A helical minibinder against a DUF4351 domain-containing protein

The starting design is a 68-residue minibinder that lays three of its helices against a helical stretch of a DUF4351 domain-containing protein from Oscillatoriophycideae. All structures and binding effects described here, however plausible, are computed rather than measured.

Target sequence: MQITTSWMRQGIEQGIEQGIEQGIERGIERGIERGIEREKTLILRQLKRKLGEINPALETQIMELSIDDVEALGEALFDFSAVEDLINWLNTLTA

Starting design: SAIDRMFRDVIRFARSVPDPALRRQLIETIREAANSERFEELVAQGASQEAIDRFKRDLLERLRRQAS

Predicted structure:
Amino acid sequence: MQITTSWMRQGIEQGIEQGIEQGIERGIERGIERGIEREKTLILRQLKRKLGEINPALETQIMELSIDDVEALGEALFDFSAVEDLINWLNTLTA
Amino acid sequence: SAIDRMFRDVIRFARSVPDPALRRQLIETIREAANSERFEELVAQGASQEAIDRFKRDLLERLRRQAS
């Protein structure tokens, strides 16, 4: 019984391709989230190397920053010499 | 985007395969690749053109083996 036509095959393949498109969008979203978390983790490690131990409240605050603020922190940290510099810098974000 | 163009090119290859059952299998493999941890990692690392090209090359090689 031949019930598969050219347009039915295109319909089945188009359904699979819609699944591809949805997968691409989910993969991009998850990948971006993963990349942001890694950037925050890297910056936090660099801060700890430069300033020593950082209390958990400050760690949590850093992990909750927007991506723009985290990237700005990544540039500012080169000028830090003490944990007070980090605290002061974080306080400027609410201005 | 470069990612959209890469997947479009890979789908085009799969659509060029004349056997409908094999073509469907190739398109399913592409769907699995789009939902893969490897693709998520590619995006997480910044989706450089070099990484996209490597992912595309590897996926096309897999499809060619399935089609042979």

The target presents a stripe of isoleucines and glycines bordered by charged residues. Binder F7, I11, I30, F39 and V43 cover target I20, I24 and I28, while binder A34 and A44 lie over target glycines. At one end, binder R15 and R23 pair with target glutamates; at the other, binder E40 and E41 pair with target arginines. Each candidate is made from the working design, the best so far, and compared with it. Residues belong to the binder unless marked as the target's.

The first candidate is A44G, in helix 3, where alanine rests on target G31 and R34. It ranks worse. No reliable pose emerges, but glycine plausibly both removes a close-fitting methyl group and loosens the helix.

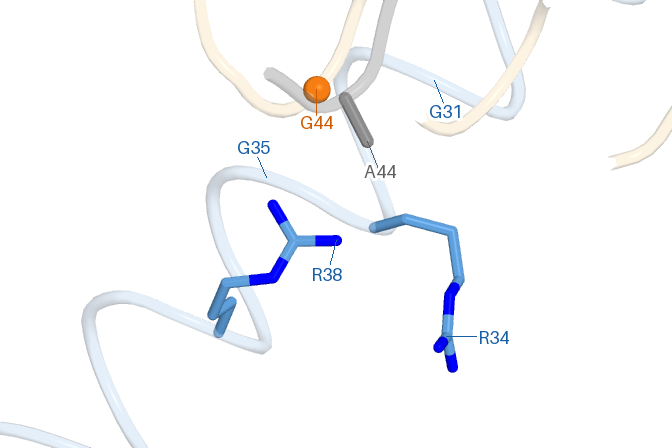
A44G near target G31, R34, G35 and R38, with the old side chain gray, the new one orange and target residues blue. The close-ups each come from a single predicted structure, whose polar contacts are dashed; the discussion ignores those that don't recur across predictions.

I27R/A44Y/Q45D changes the same alanine, an isoleucine lying against target I16 and a glutamine grazing target R38. The combination is predicted to be harmful. The binder cannot be placed with confidence, and the three effects cannot be separated.

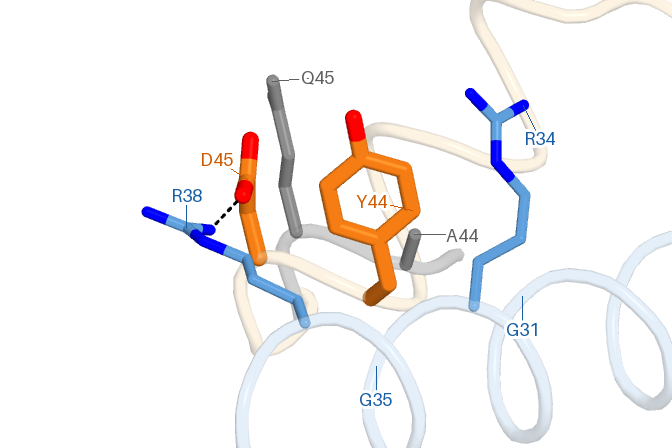
A44Y and Q45D near target G31, R34, G35 and R38.

E40D shortens a glutamate that lies against target G27 and R30 and forms salt bridges with target R30 and R34. This candidate ranks worse. Its pose is uncertain, but since the charge is unchanged, aspartate's poorer fit or low helix propensity may be responsible.

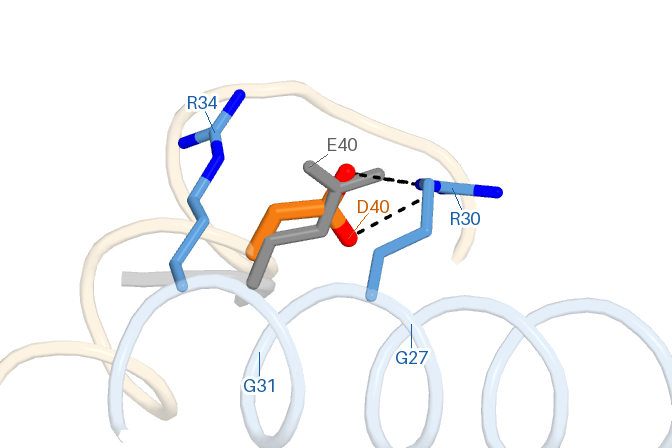
E40D near target G27, R30, G31 and R34.

D4R reverses the charge of a helix 1 residue that only brushes target I24. It ranks better and enters the working design. R4 forms a salt bridge with target E21, suggesting that a long, positive side chain suits this acidic edge of the stripe.

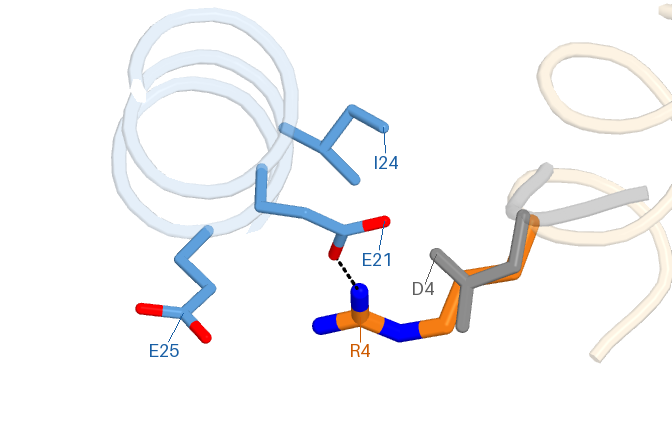
D4R near target E21, I24 and E25.

D9E/S16E/E40A alters two residues without lasting target contacts and removes the glutamate bridging target R30 and R34. The set is predicted to be harmful. E9 and E16 stay out of contact, and A40 only skims target G31 and R34. E37 picks up a bridge to target R34, but R24 leaves target I16. Thinner packing at position 40 is a possible cause, though it is not isolated.

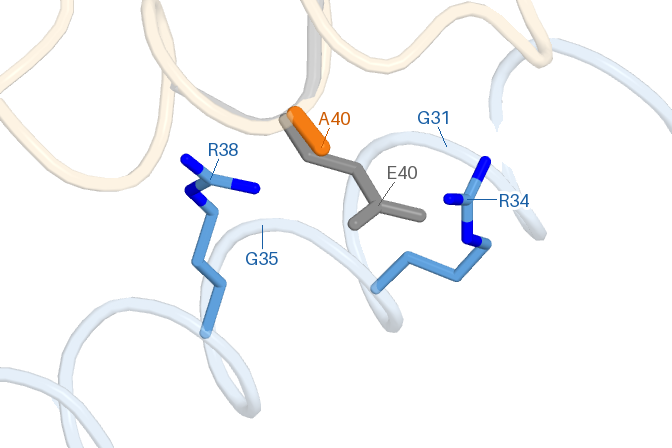
E40A near target G31, R34 and R38, with the old binder laid onto the new pose.

E40V replaces that same bridging glutamate with a branched hydrophobic residue. Predicted to be helpful, it is carried forward. V40 packs against target R30 and R34, while E37 takes over the bridge to target R34. Arginine has a hydrocarbon stem as well as a charged tip, so valine may cover the stems while a neighbor supplies the countercharge.

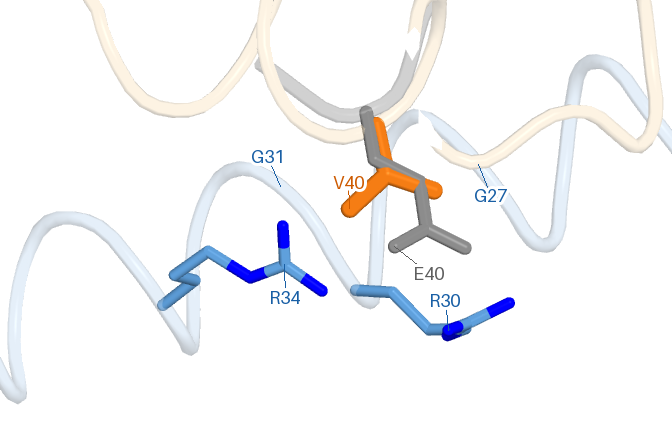
E40V near target G27, R30, G31 and R34.

R31G removes a helix 2 side chain that lies across target I16 and I20. The candidate ranks far worse. The binder shifts, leaving G31 scarcely touching target I24; I11 and I30 lose target I20, and F39 loses target I24. Lost packing and a more flexible helix probably unsettle the center of the interface.

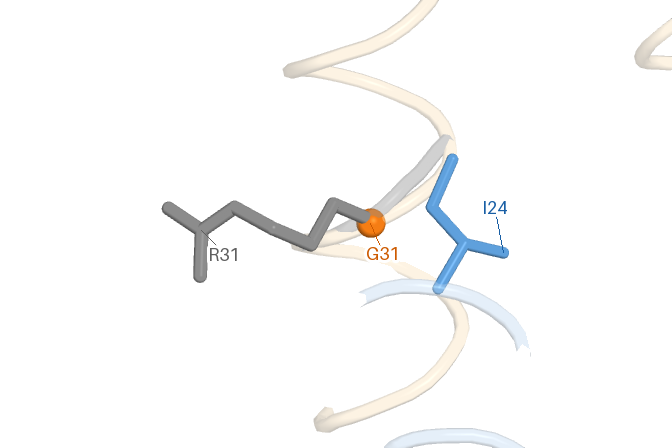
R31G near target I24, with the old binder laid onto the new pose.

A34M lengthens the small residue sitting over target G23. It is predicted to be very harmful. Methionine reaches target I20, G23 and I24, but R23 loses its bridge to target E13, and R24 and I27 come off target I16. The long side chain may prop helix 2 away from the target.

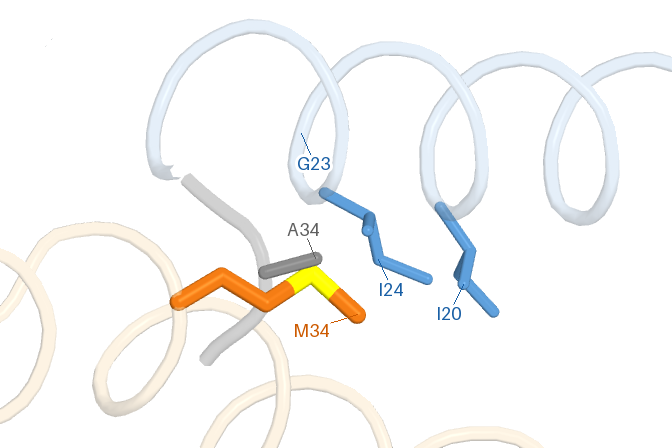
A34M near target I20, G23 and I24.

In I27L/I30V/Q45S, the first isoleucine touches target E13 and I16, the second touches target I20, and the glutamine grazes target R38. The candidate ranks better and becomes the working design. L27 keeps target E13, V30 keeps target I20, and S45 still grazes target R38. E28 now meets target I16, while I3 loses its packing against target I28. These modest rearrangements neither explain the gain nor single out one mutation.

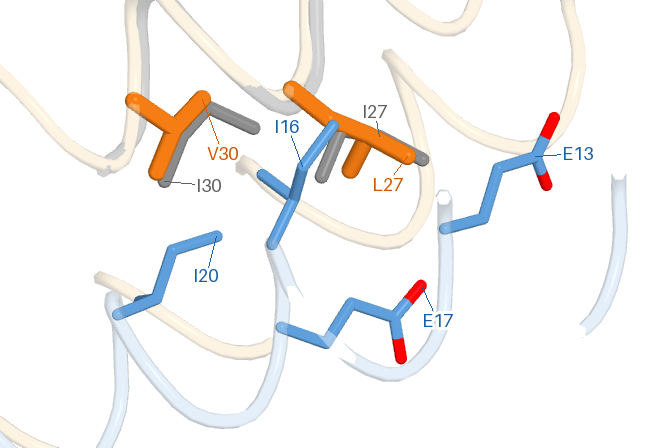
I27L and I30V near target E13, I16, E17 and I20.

A34V adds two methyl groups to the alanine, which now touches target I20 and G23. The ranking hardly moves, and alanine stays. Valine adds target I24 and L27 gains target E17, but R4 loses its bridge to target E21, so gains and losses may cancel.

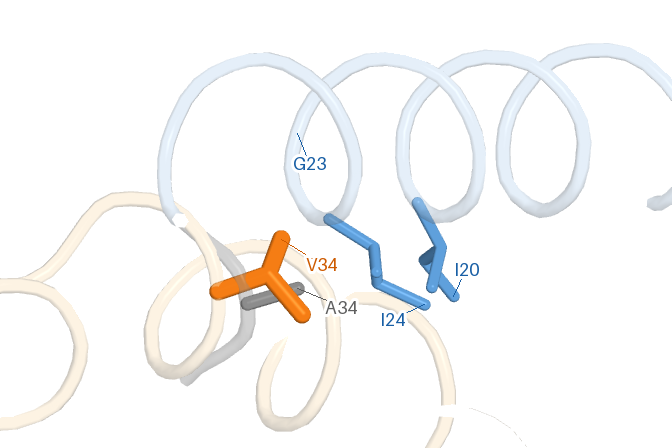
A34V near target I20, G23 and I24.

I11V/E28D/V40A shortens three residues that rest on target I20, I16 and R30, respectively. It ranks far worse. In a shifted pose, V11 and D28 make only glancing contacts and A40 lies against target R34. F7 slides from target I24 to I28, and R4 and R15 each switch to a target glutamate one helical turn along. Trimming three contacts together probably leaves too little packing.

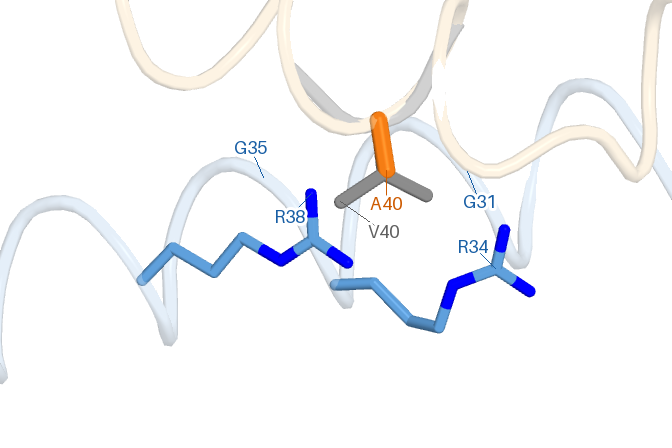
V40A near target G31, R34 and R38, with the old binder laid onto the new pose.

E41P replaces the helix 3 glutamate that pairs with target R34 and R38. The mutation is predicted to be harmful. Proline merely brushes target R38, and the binder slips along the stripe, with F7 moving to target I28 and I11 to target I24. The lost salt bridges and proline's strain on a helix could both contribute.

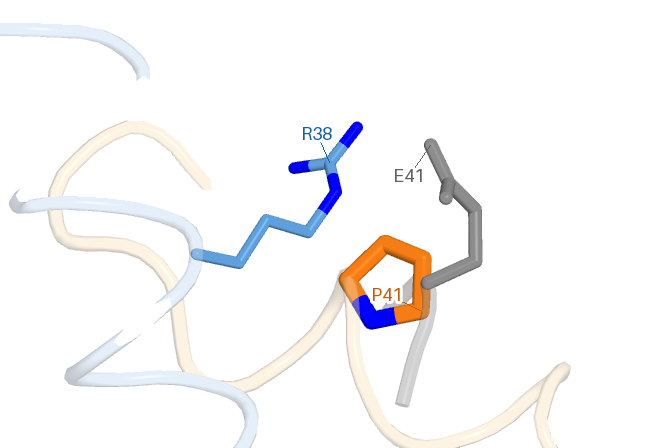
E41P near target R38, with the old binder laid onto the new pose.

E28L puts a hydrophobic residue where glutamate leans on target I16. It is predicted to be harmless but is not adopted. L28 meets target I20 as the pose shifts, and R4, F7 and I11 also find partners one turn along. The target's repeating sequence apparently offers a similar surface there, so a shift need not be costly.

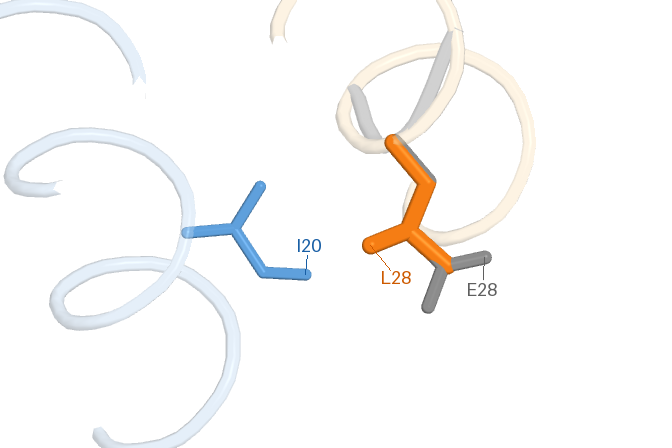
E28L near target I20, with the old binder laid onto the new pose.

L27F/A34N/S45Y enlarges the leucine on target E13, the alanine on target I20 and G23, and the serine near target R38. The result ranks far worse. F27 covers target I16, E17 and I20, N34 hydrogen-bonds to the backbone of target I20, and Y45 lies against target R38. However, E28 and R31 lose target I16, and R4 loses its bridge. The added bulk may disturb the overall fit, though no one mutation can be blamed.

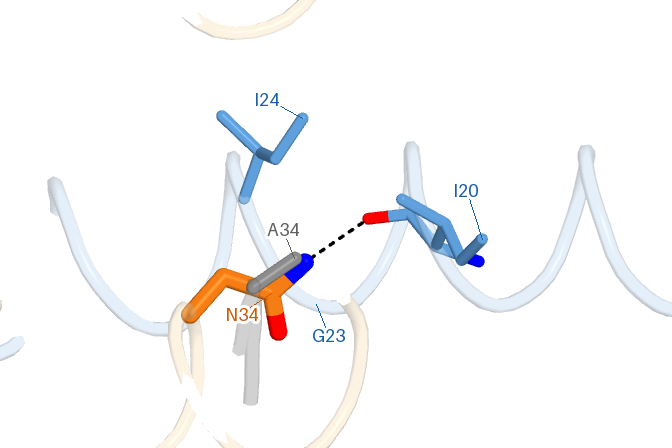
A34N near target I20, G23 and I24.

S16A/K56E/E61R changes one residue in helix 1 and two in helix 4, none in steady contact with the target. It ranks about the same and is set aside. The new residues also stay clear of the target, which probably explains the indifference.

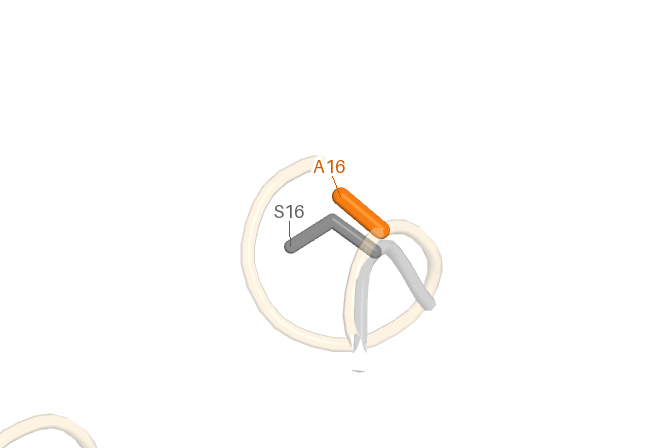
S16A, with no target residue close enough to be drawn.

R31N puts a short amide in place of the arginine spanning target I16, G19 and I20. The change is predicted to be harmless, and arginine is retained. N31 packs against target I20 and hydrogen-bonds to its backbone, perhaps compensating for the shorter reach.

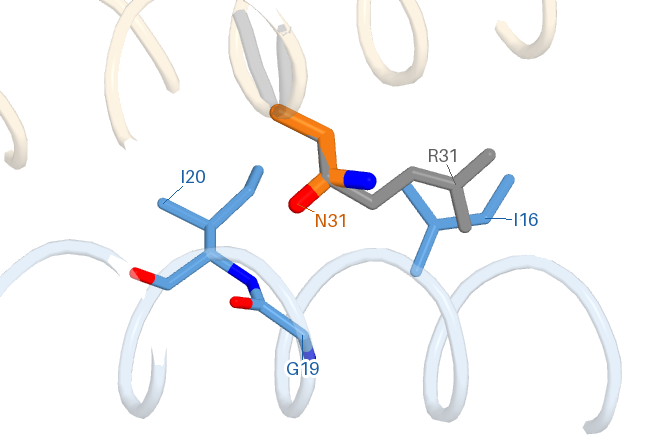
R31N near target I16, G19 and I20.

R31F swaps the same arginine for an aromatic ring. It ranks level with the working design, which stands. F31 covers target G19 and I20, while R24 loses target I16 and A34 loses target G23. Taken with the glycine and asparagine variants, this suggests that reaching target I20 matters more here than charge.

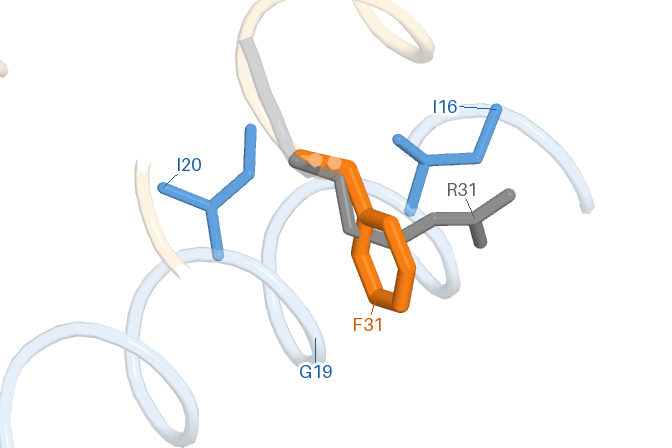
R31F near target I16, G19 and I20.

A34T gives the alanine on target I20 and G23 a small polar branch. There is no appreciable change in rank, so it is not kept. Like valine, threonine adds target I24, and L27 gains target E17. A compact branch seems to fit where methionine's length does not.

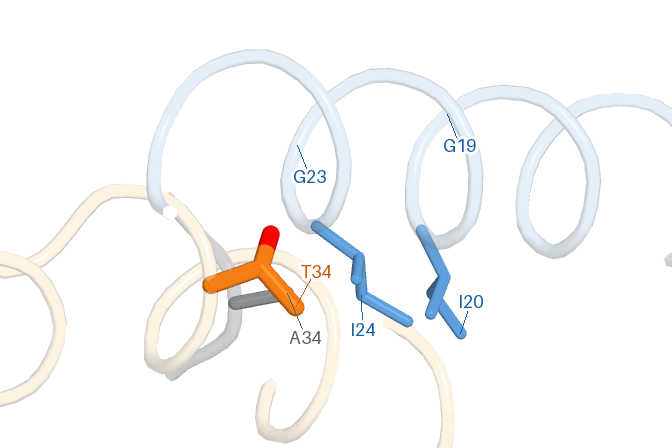
A34T near target G19, I20, G23 and I24.

I3W/P20K/V30F replaces an isoleucine skimming target I24 and I28, a proline against target R9 and a valine on target I20. Together they are predicted to be very harmful. W3 only grazes target I28, K20 bridges to target E13, and F30 moves onto target I24. I11 loses target I20, and R23 no longer packs against target E13. Crowding by the larger residues is plausible, but their separate roles are unknown.

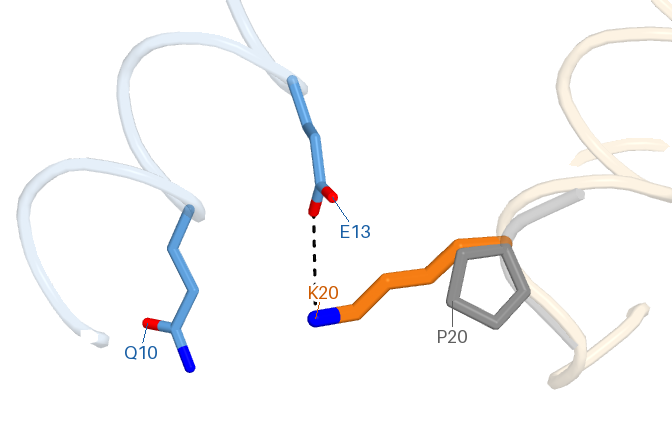
P20K near target Q10 and E13, with the old binder laid onto the new pose.

The best design overall carries D4R/I27L/I30V/E40V/Q45S. It ranks far better than the start, and its interface is predicted with confidence.

Final design: SAIRRMFRDVIRFARSVPDPALRRQLLETVREAANSERFVELVASGASQEAIDRFKRDLLERLRRQAS

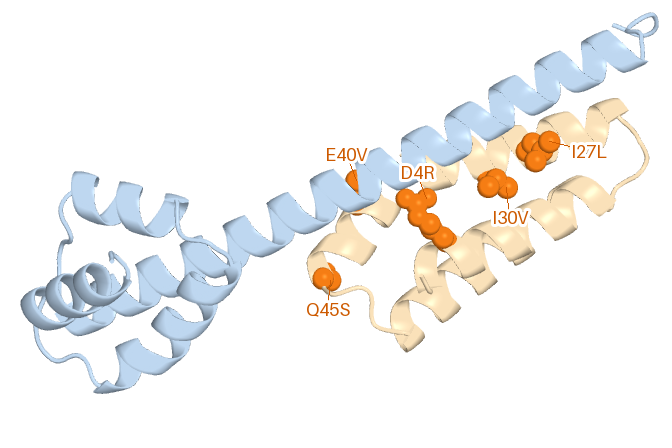
The final complex, with the target pale blue, the binder pale orange and side chains that differ from the start as orange spheres.

The predictions favor a binder that covers the target's isoleucine and glycine stripe with closely fitted hydrophobic residues: I11 and V30 on target I20, F7 and F39 on target I24, and V43 on target I28. Over the target glycines they favor small side chains, with alanine at 44 and alanine, valine or threonine at 34. Position 31 appears to need a side chain that reaches target I20, whether arginine, asparagine or phenylalanine. At position 40, valine against target R30 is preferred to either acidic residue.

Around this core, the favored charges complement the target's: R4, R15 and R23 face target E21, E17 and E13, while E37 faces target R34 and E41 faces target R34 and R38. The predictions disfavor glycine at 31 or 44, proline at 41, aspartate at 40 and methionine at 34, as well as the combinations that trim positions 11, 28 and 40 together or add several bulky residues to the interface at once.